The binder covered a mostly nonpolar face of the flagellar protein FlbD from Actinomycetota, formed by parts of two helices, a strand and the loops beside them. All structures and binding effects described here were computed from models, and none has been tested by experiment.

Target sequence (FlbD, possibly one domain of it): MIIVHRLKGEQFFLNADLVESVESTPDTVVTLVDGRRMVVSDTPQEIAQRVVEFRAAILVSASQLRDEHGGSVVSLRPDDGFAP

Starting binder, an 87-residue minibinder: SIINLIDRIIERLKDPSDEELKEILNDMKELLKLMEDEQSKEIAEEIVESLEEAIRMKSKWQKEQEILAIIIGLKILKQVVIKKMNQ

Predicted structure:
């Protein structure tokens, strides 16, 4: 699940698995696999980045980069991965 | 070397065809067999599963986002492998 915003600022939870496409014309339109469309205030790039980050966090959730308590998601950028 | 194999897979993922995704999946499964560290194995296993999911995705947009996430996962795997080699 990722958070997106309707034009008036209302938060909406979007299941990324249901997204068919994301287009800007000029407002951002999210088209779902069932044909429904939603207009959101987030840019297509912001939505794509949130989906990618969510999917990448799943890939590394079994890594050993977080503690059981209080650990945060480690940066997905390579610069944090070089520290001895 | 394992690092070179990872770098080649990342490059091939920049604009892959469906057939190339299947080849990369097979190559990733072979790479997984070379992993001896538990952290590297877990990351590589998740990458294999994500490649299988990307192949099954019908949405082009979904497939593109999954492939980008796989590239991030491969970069993290590379860092873990490098760190192990330095210890």

On the target, the covered surface included helix residues A16, D17, I47, A48, V51, V52, R55, A56 and L59, strand residues E20, S21 and V22, and loop residues such as V19, S61, A62 and F82. Its character was largely aliphatic, with charge supplied by D17, E20 and R55. The starting binder met it mainly with helix 4. There, W61 packed against target residues V19, S21, V22, I47, A48 and V51, Q62 hydrogen-bonded to the backbone of A16 and V19 and to R55, and E66 formed a salt bridge with R55. Further along the same helix, Q65, L68, A69, I72 and I76 lay against the target's helices. Helix 3 contributed I43 and E46, and S59, in the loop between the two helices, hydrogen-bonded to the backbone of E20. This binder was the first template, and each mutant below was compared with the best design found up to that point.

The first mutant carried three substitutions, S50->T in helix 3 and Q79->E and K83->L in helix 4. In the template, S50 made only marginal contact with target L59, Q79 packed on target F82, and K83 had no steady partner. The triple mutant was inferior by the score, and the template was kept. The new side chains could not be placed reliably, so no contacts can be assigned to them. The added negative charge at position 79 may have suited the nonpolar F82 less well, but the three effects cannot be separated.

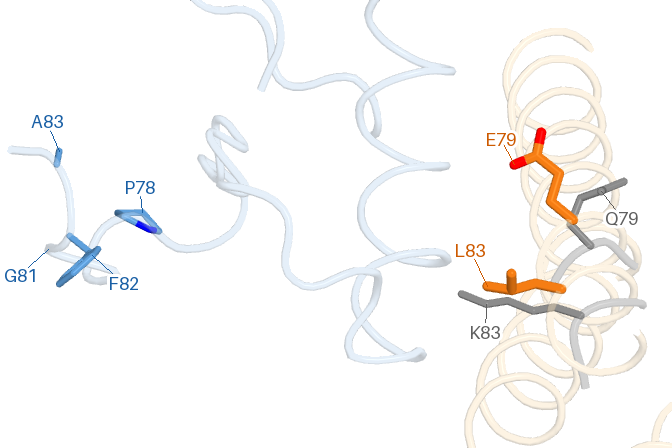
Close-up of Q79->E and K83->L, with the old side chains in gray, the new ones in orange and target residues P78, G81, F82 and A83 in blue. Only one of the repeated predictions is pictured each time, with dashes for its possible hydrogen bonds; the text counts only contacts that most of the models share.

The next mutant had one substitution, Q65->D, in the middle of helix 4. Q65 packed on target V51 and V52. The change is predicted to destabilize the complex strongly, and the template was retained. No dependable position was obtained for D65. Aspartate is shorter than glutamine and carries a charge, and both features probably fit poorly against two valines.

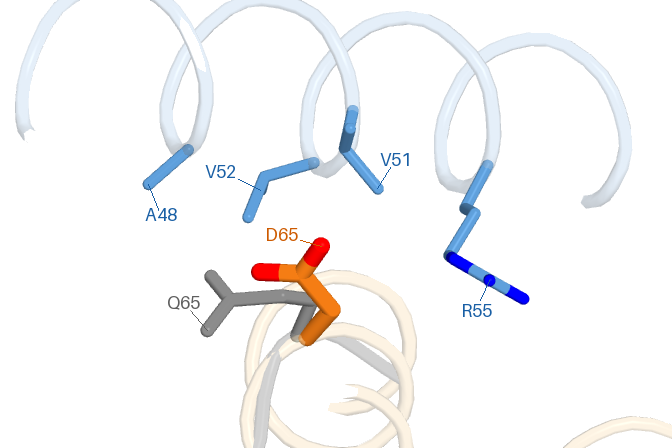
Close-up of Q65->D, with the variant laid onto the template's pose, near target A48, V51, V52 and R55.

L68->K was then examined, also in helix 4, where L68 packed on target V52. This mutant was superior by the score and became the new template. K68 still packed on V52, so the listed contact does not account for the gain. The lysine's positive charge, which leucine lacks, is one possible contributor.

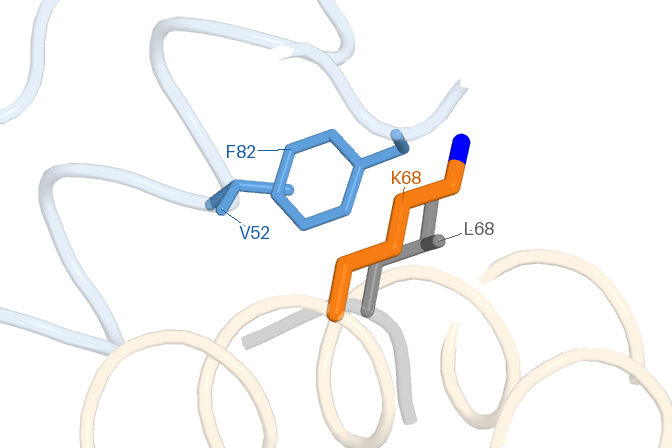
Close-up of L68->K beside target V52 and F82.

A triple mutant of the new template combined I47->D in helix 3 with K68->R and I76->V in helix 4. I47 only grazed target L59, K68 packed on V52, and I76 packed on V60 and V74. By the score the mutant was far inferior, and the template stood. None of the three new residues was confidently positioned. Placing a charged aspartate near the nonpolar L59 is a plausible source of trouble, although the set does not show which substitution was responsible.

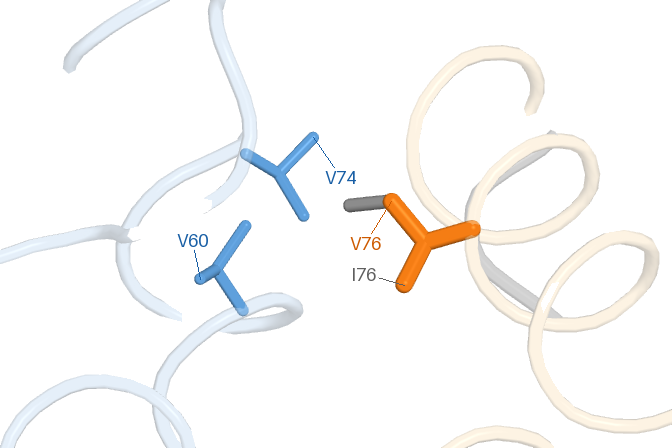
Close-up of I76->V, with the variant laid onto the template's pose, near target V60 and V74.

Q62->E tested the polar residue that follows W61 in helix 4. Q62 hydrogen-bonded through its side chain to the backbone of target A16 and V19, and also to R55. The substitution is predicted to destabilize the complex by a large margin, so Q62 was kept. E62 formed a salt bridge with R55, but the hydrogen bonds to A16 and V19 were gone and its negative charge lay close to that of target D17. Repulsion from D17, together with the lost hydrogen bonds, probably outweighed the salt bridge.

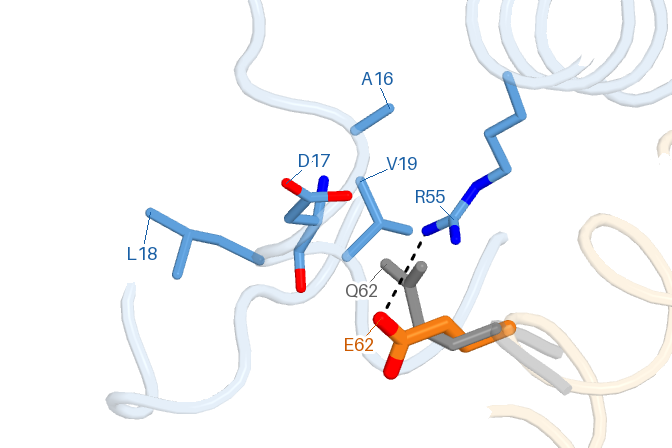
Close-up of Q62->E among target A16, D17, L18, V19 and R55.

In the loop before helix 4, S59->T replaced a serine that, in this template, made only slight contact with target V19 and E20. The mutant was equivalent to the template by the score and was not carried forward. T59 gained a hydrogen bond to the backbone of V19 and packed on E20, while the neighboring Q62 lost its hydrogen bonds to the backbone of A16 and to R55. These gains and losses may roughly have cancelled.

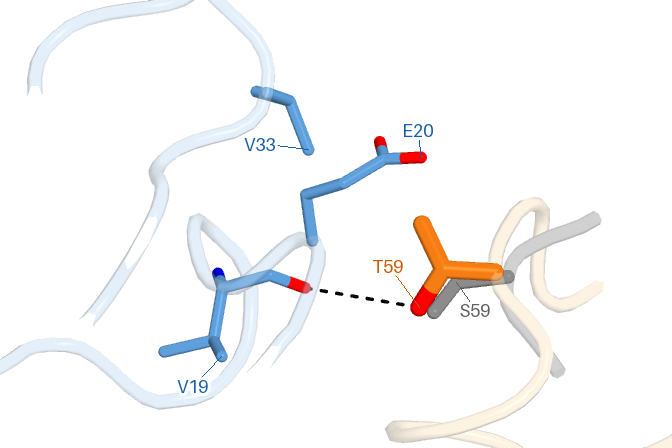
Close-up of S59->T near target V19, E20 and V33.

E42->L exchanged a charged residue of helix 3 for a nonpolar one. E42 packed on target A62. The predicted stability of the complex was essentially unchanged, and the template remained in place. L42 touched A62 only lightly, which suggests that this contact contributed little.

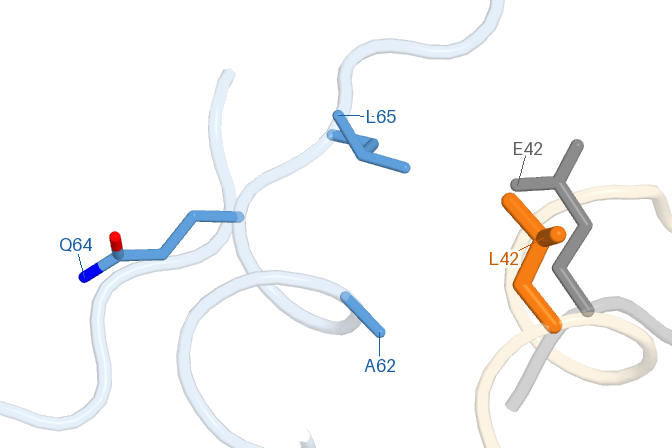
Close-up of E42->L near target A62, Q64 and L65.

The following mutant joined Q39->N in helix 3 to A69->M and K75->N in helix 4. The Q39 side chain hydrogen-bonded to the backbone of target S63, A69 packed on R55 and A56, and K75 had no steady contact. The combination was far inferior by the score and was set aside. The model gave no trustworthy placement for any of the new side chains. Methionine is much larger than alanine and may have crowded the surface around R55 and A56, but the trio does not isolate that effect.

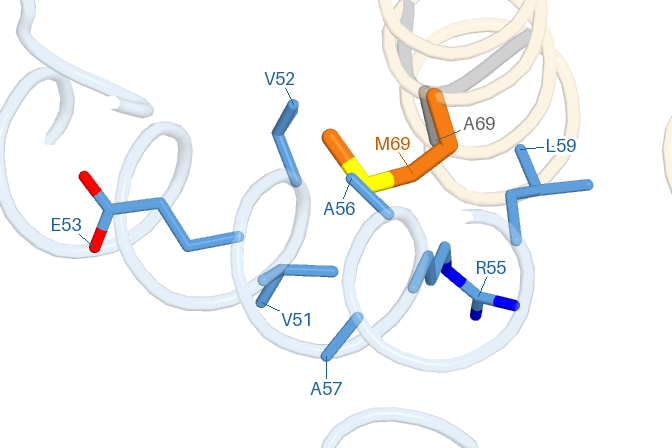
Close-up of A69->M, with the variant laid onto the template's pose, among target V51, V52, E53, R55, A56, A57 and L59.

Position 68 was revisited with K68->Y, starting from a lysine that packed on target V52. The tyrosine mutant is predicted to destabilize the complex, and K68 stayed. Y68 also packed on V52, and E38 of the binder newly packed on target R66, so the contacts offer no clear explanation. The loss of the lysine's positive charge is a possible reason, in keeping with the earlier result for L68->K.

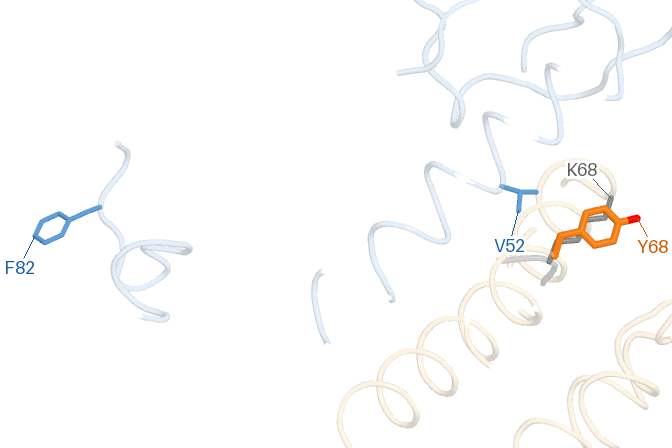
Close-up of K68->Y beside target V52 and F82.

I76->M changed one nonpolar side chain for another near the end of helix 4, where I76 packed on target V60 and V74. The two designs were level by the score, and the template was not replaced. M76 kept its packing on V60 but not on V74, and I43 in helix 3 no longer packed on S63. Both side chains are nonpolar and of similar bulk, which may be why the exchange was tolerated.

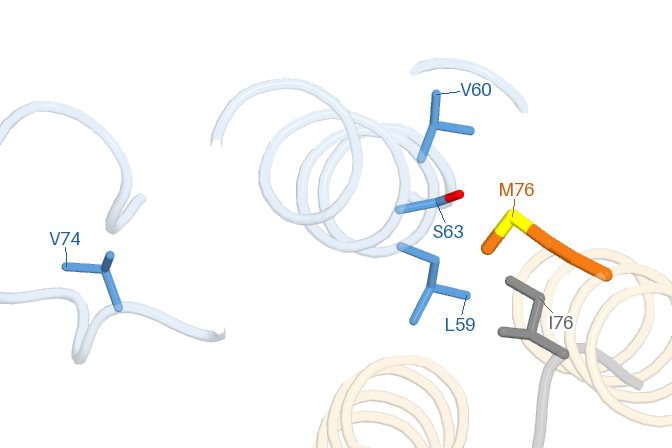
Close-up of I76->M near target L59, V60, S63 and V74.

Another triple mutant placed M57->Y and S59->Y in the loop and A69->I in helix 4. M57 brushed target R55, S59 lightly touched V19 and E20, and A69 packed on R55 and A56. This mutant is predicted to destabilize the complex severely, and it was discarded. No reliable arrangement of the new residues emerged. All three side chains became bulkier, so crowding is a reasonable suspicion, with the share of each unknown.

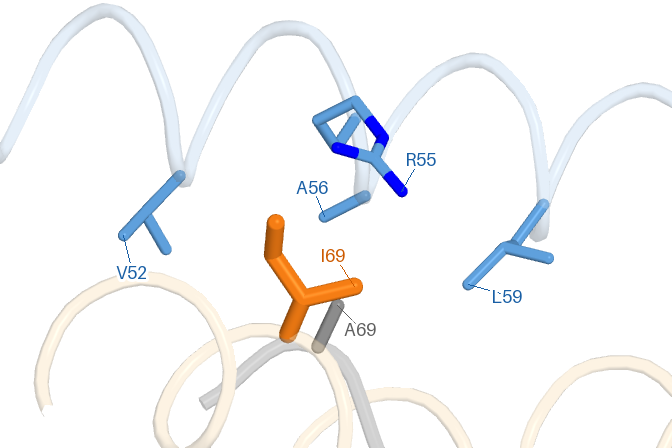
Close-up of A69->I near target V52, R55, A56 and L59.

Q65->N kept an amide at position 65 but shortened the side chain. Q65 packed on target A48 and V51 in this template. The mutant was inferior by the score, and the glutamine was retained. N65 packed on A48 and V52 instead, and S59 packed on E20. The shorter side chain probably filled the space beside V51 less well, an explanation that also fits the result for Q65->D.

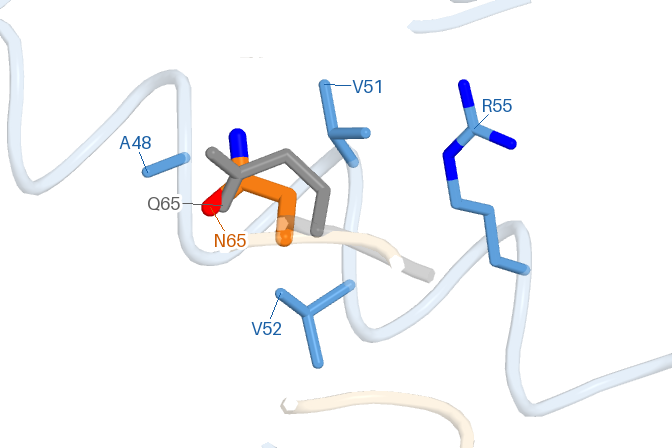
Close-up of Q65->N near target A48, V51, V52 and R55.

E46->R reversed the charge of a helix 3 residue that packed on target L59 and A62. The substitution is predicted to stabilize the complex, and the arginine design became the template. R46 still packed on L59 but no longer on A62, while the backbone of Q62 gained a hydrogen bond to R55. These contacts only partly explain the improvement. The switch from negative to positive charge may have helped.

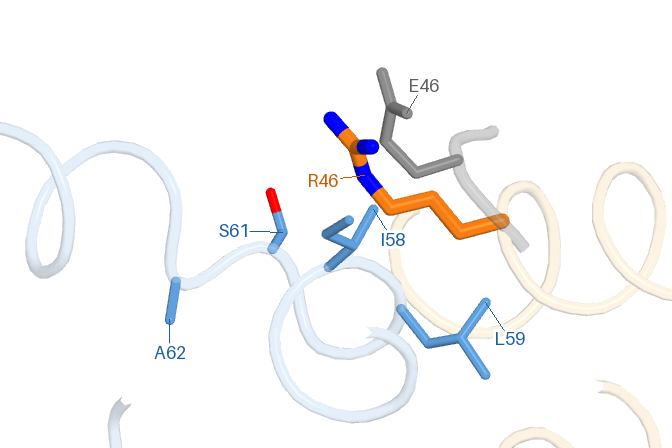
Close-up of E46->R near target I58, L59, S61 and A62.

The new template was next given S59->D, I70->Q and K83->Y. The S59 side chain hydrogen-bonded to the backbone of target E20 and the residue packed on E20, I70 just reached L59, and K83 had no steady contact. The triple mutant was inferior by a wide margin, leaving the template as it was. None of the replacements could be positioned with confidence. An aspartate beside E20 would bring two negative charges together, a likely but unisolated cause.

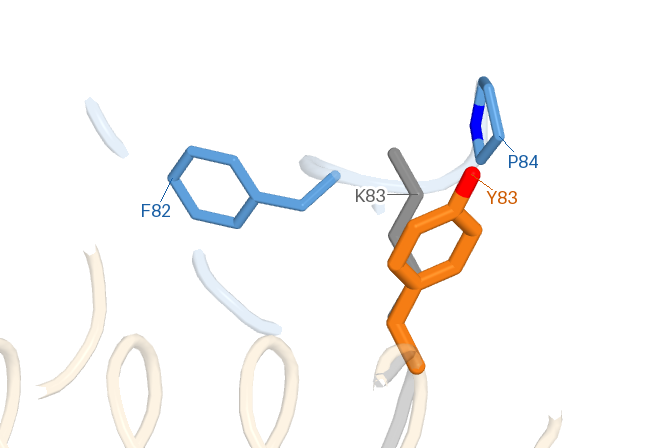
Close-up of K83->Y from the triple mutant, laid onto the template's pose, near target F82 and P84.

K83->Y was also made alone, at the same contact-free position near the end of helix 4. It is predicted to destabilize the complex, so K83 was kept. Y83 made no steady contact with the target either, and the contacts leave the result unexplained. The loss was smaller than that of the triple mutant, which suggests that S59->D, I70->Q or both added to the damage there.

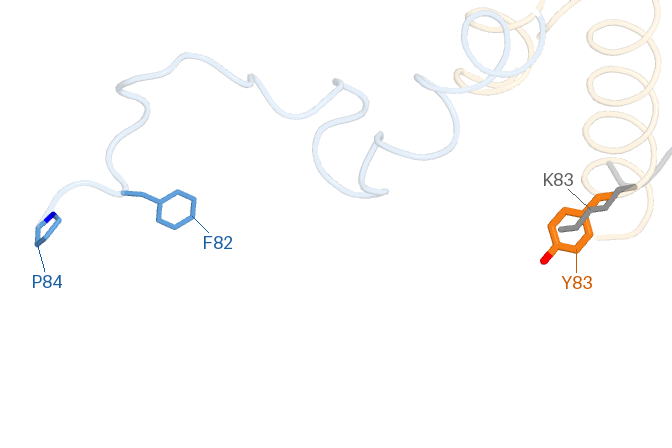
Close-up of K83->Y as a single substitution near target F82 and P84.

E38->D and Q39->Y in helix 3 were then combined with S59->A in the loop. In the template neither E38 nor Q39 had a steady contact, whereas S59 hydrogen-bonded to the backbone of target E20 and packed on E20. This mutant was superior by the score and became the template. Y39 hydrogen-bonded to the backbone of V60 and packed on V60 and A62, A59 kept only the packing on E20, and R46 gained a hydrogen bond to the backbone of S61. D38 remained without a steady contact. The aromatic ring and hydroxyl of Y39 offer a plausible reason for the gain, though the three substitutions were not tested separately.

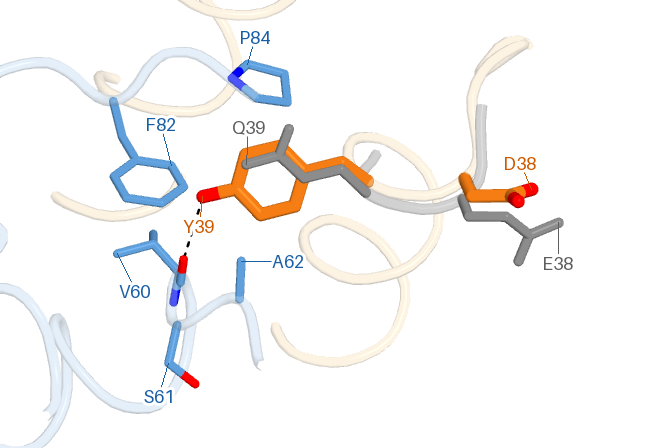
Close-up of Q39->Y and E38->D near target V60, S61, A62, F82 and P84.

R46->Q removed the positive charge introduced earlier in helix 3. R46 hydrogen-bonded to the backbone of target L59 and S61 and packed on L59. The mutant was inferior by the score, and R46 was retained. Q46 kept only the packing on L59. Elsewhere, Y39 lost its hydrogen bond to V60 but packed on Q64, and I47 packed on L59. The loss of arginine's charge and hydrogen bonds probably accounts for much of the difference.

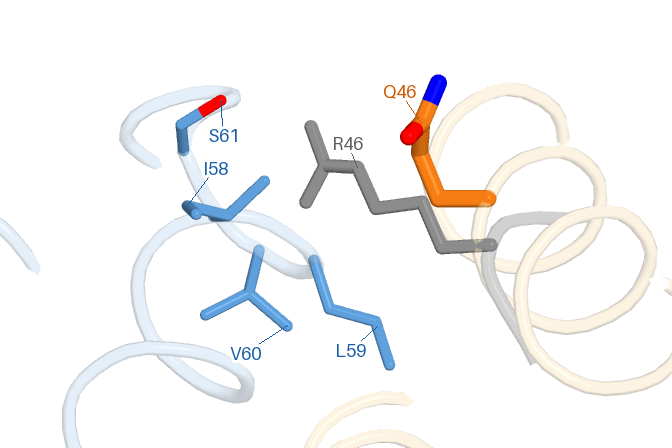
Close-up of R46->Q near target I58, L59, V60 and S61.

The best design overall was therefore the template carrying E38->D, Q39->Y, E46->R, S59->A and L68->K. It was far superior to the starting binder by the score, and its modeled interface was confident.

Final binder: SIINLIDRIIERLKDPSDEELKEILNDMKELLKLMEDDYSKEIAERIVESLEEAIRMKAKWQKEQEIKAIIIGLKILKQVVIKKMNQ

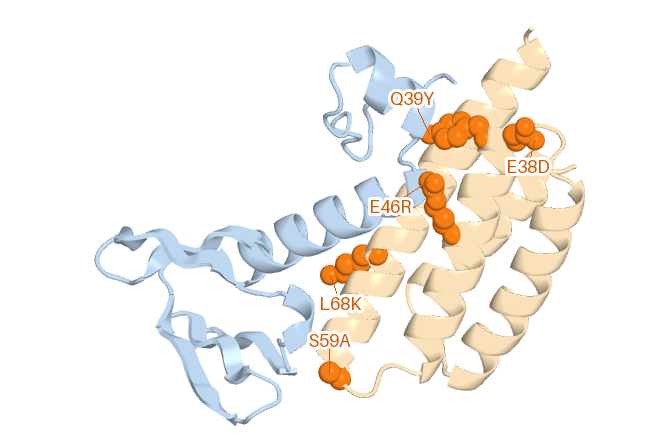
The whole final complex, with the target in pale blue, the binder in pale orange and the side chains that differ from the start shown as orange spheres.

Taken together, the predictions favor a binder whose helix 4 lies along the target's aliphatic surface, with polar groups only where they find partners. W61 fills the pocket around V19, V22, A48 and V51, and E66 pairs with R55. Neither was varied, so their importance is inferred from contacts alone. Position 62 favors a neutral side chain that can hydrogen-bond, such as glutamine, and disfavors a negative charge near D17. Position 65 favors the full length of glutamine, since both shorter replacements scored worse.

At position 68 lysine was preferred to leucine and tyrosine, while arginine was tried only in a group and remains unresolved. A small residue at 69 appears prudent, although larger ones were tested only alongside other changes. Position 76 accepts isoleucine or methionine against V60. In helix 3, arginine at 46 was favored over both glutamate and glutamine, and tyrosine at 39 is promising but shares its credit with D38 and A59. At position 59 threonine was neutral and alanine belonged to a favorable set, so the serine hydrogen bond does not seem essential. The main things to avoid are acidic residues facing D17 or the valines, shortened side chains at 65 and, more tentatively, added bulk near R55 and A56.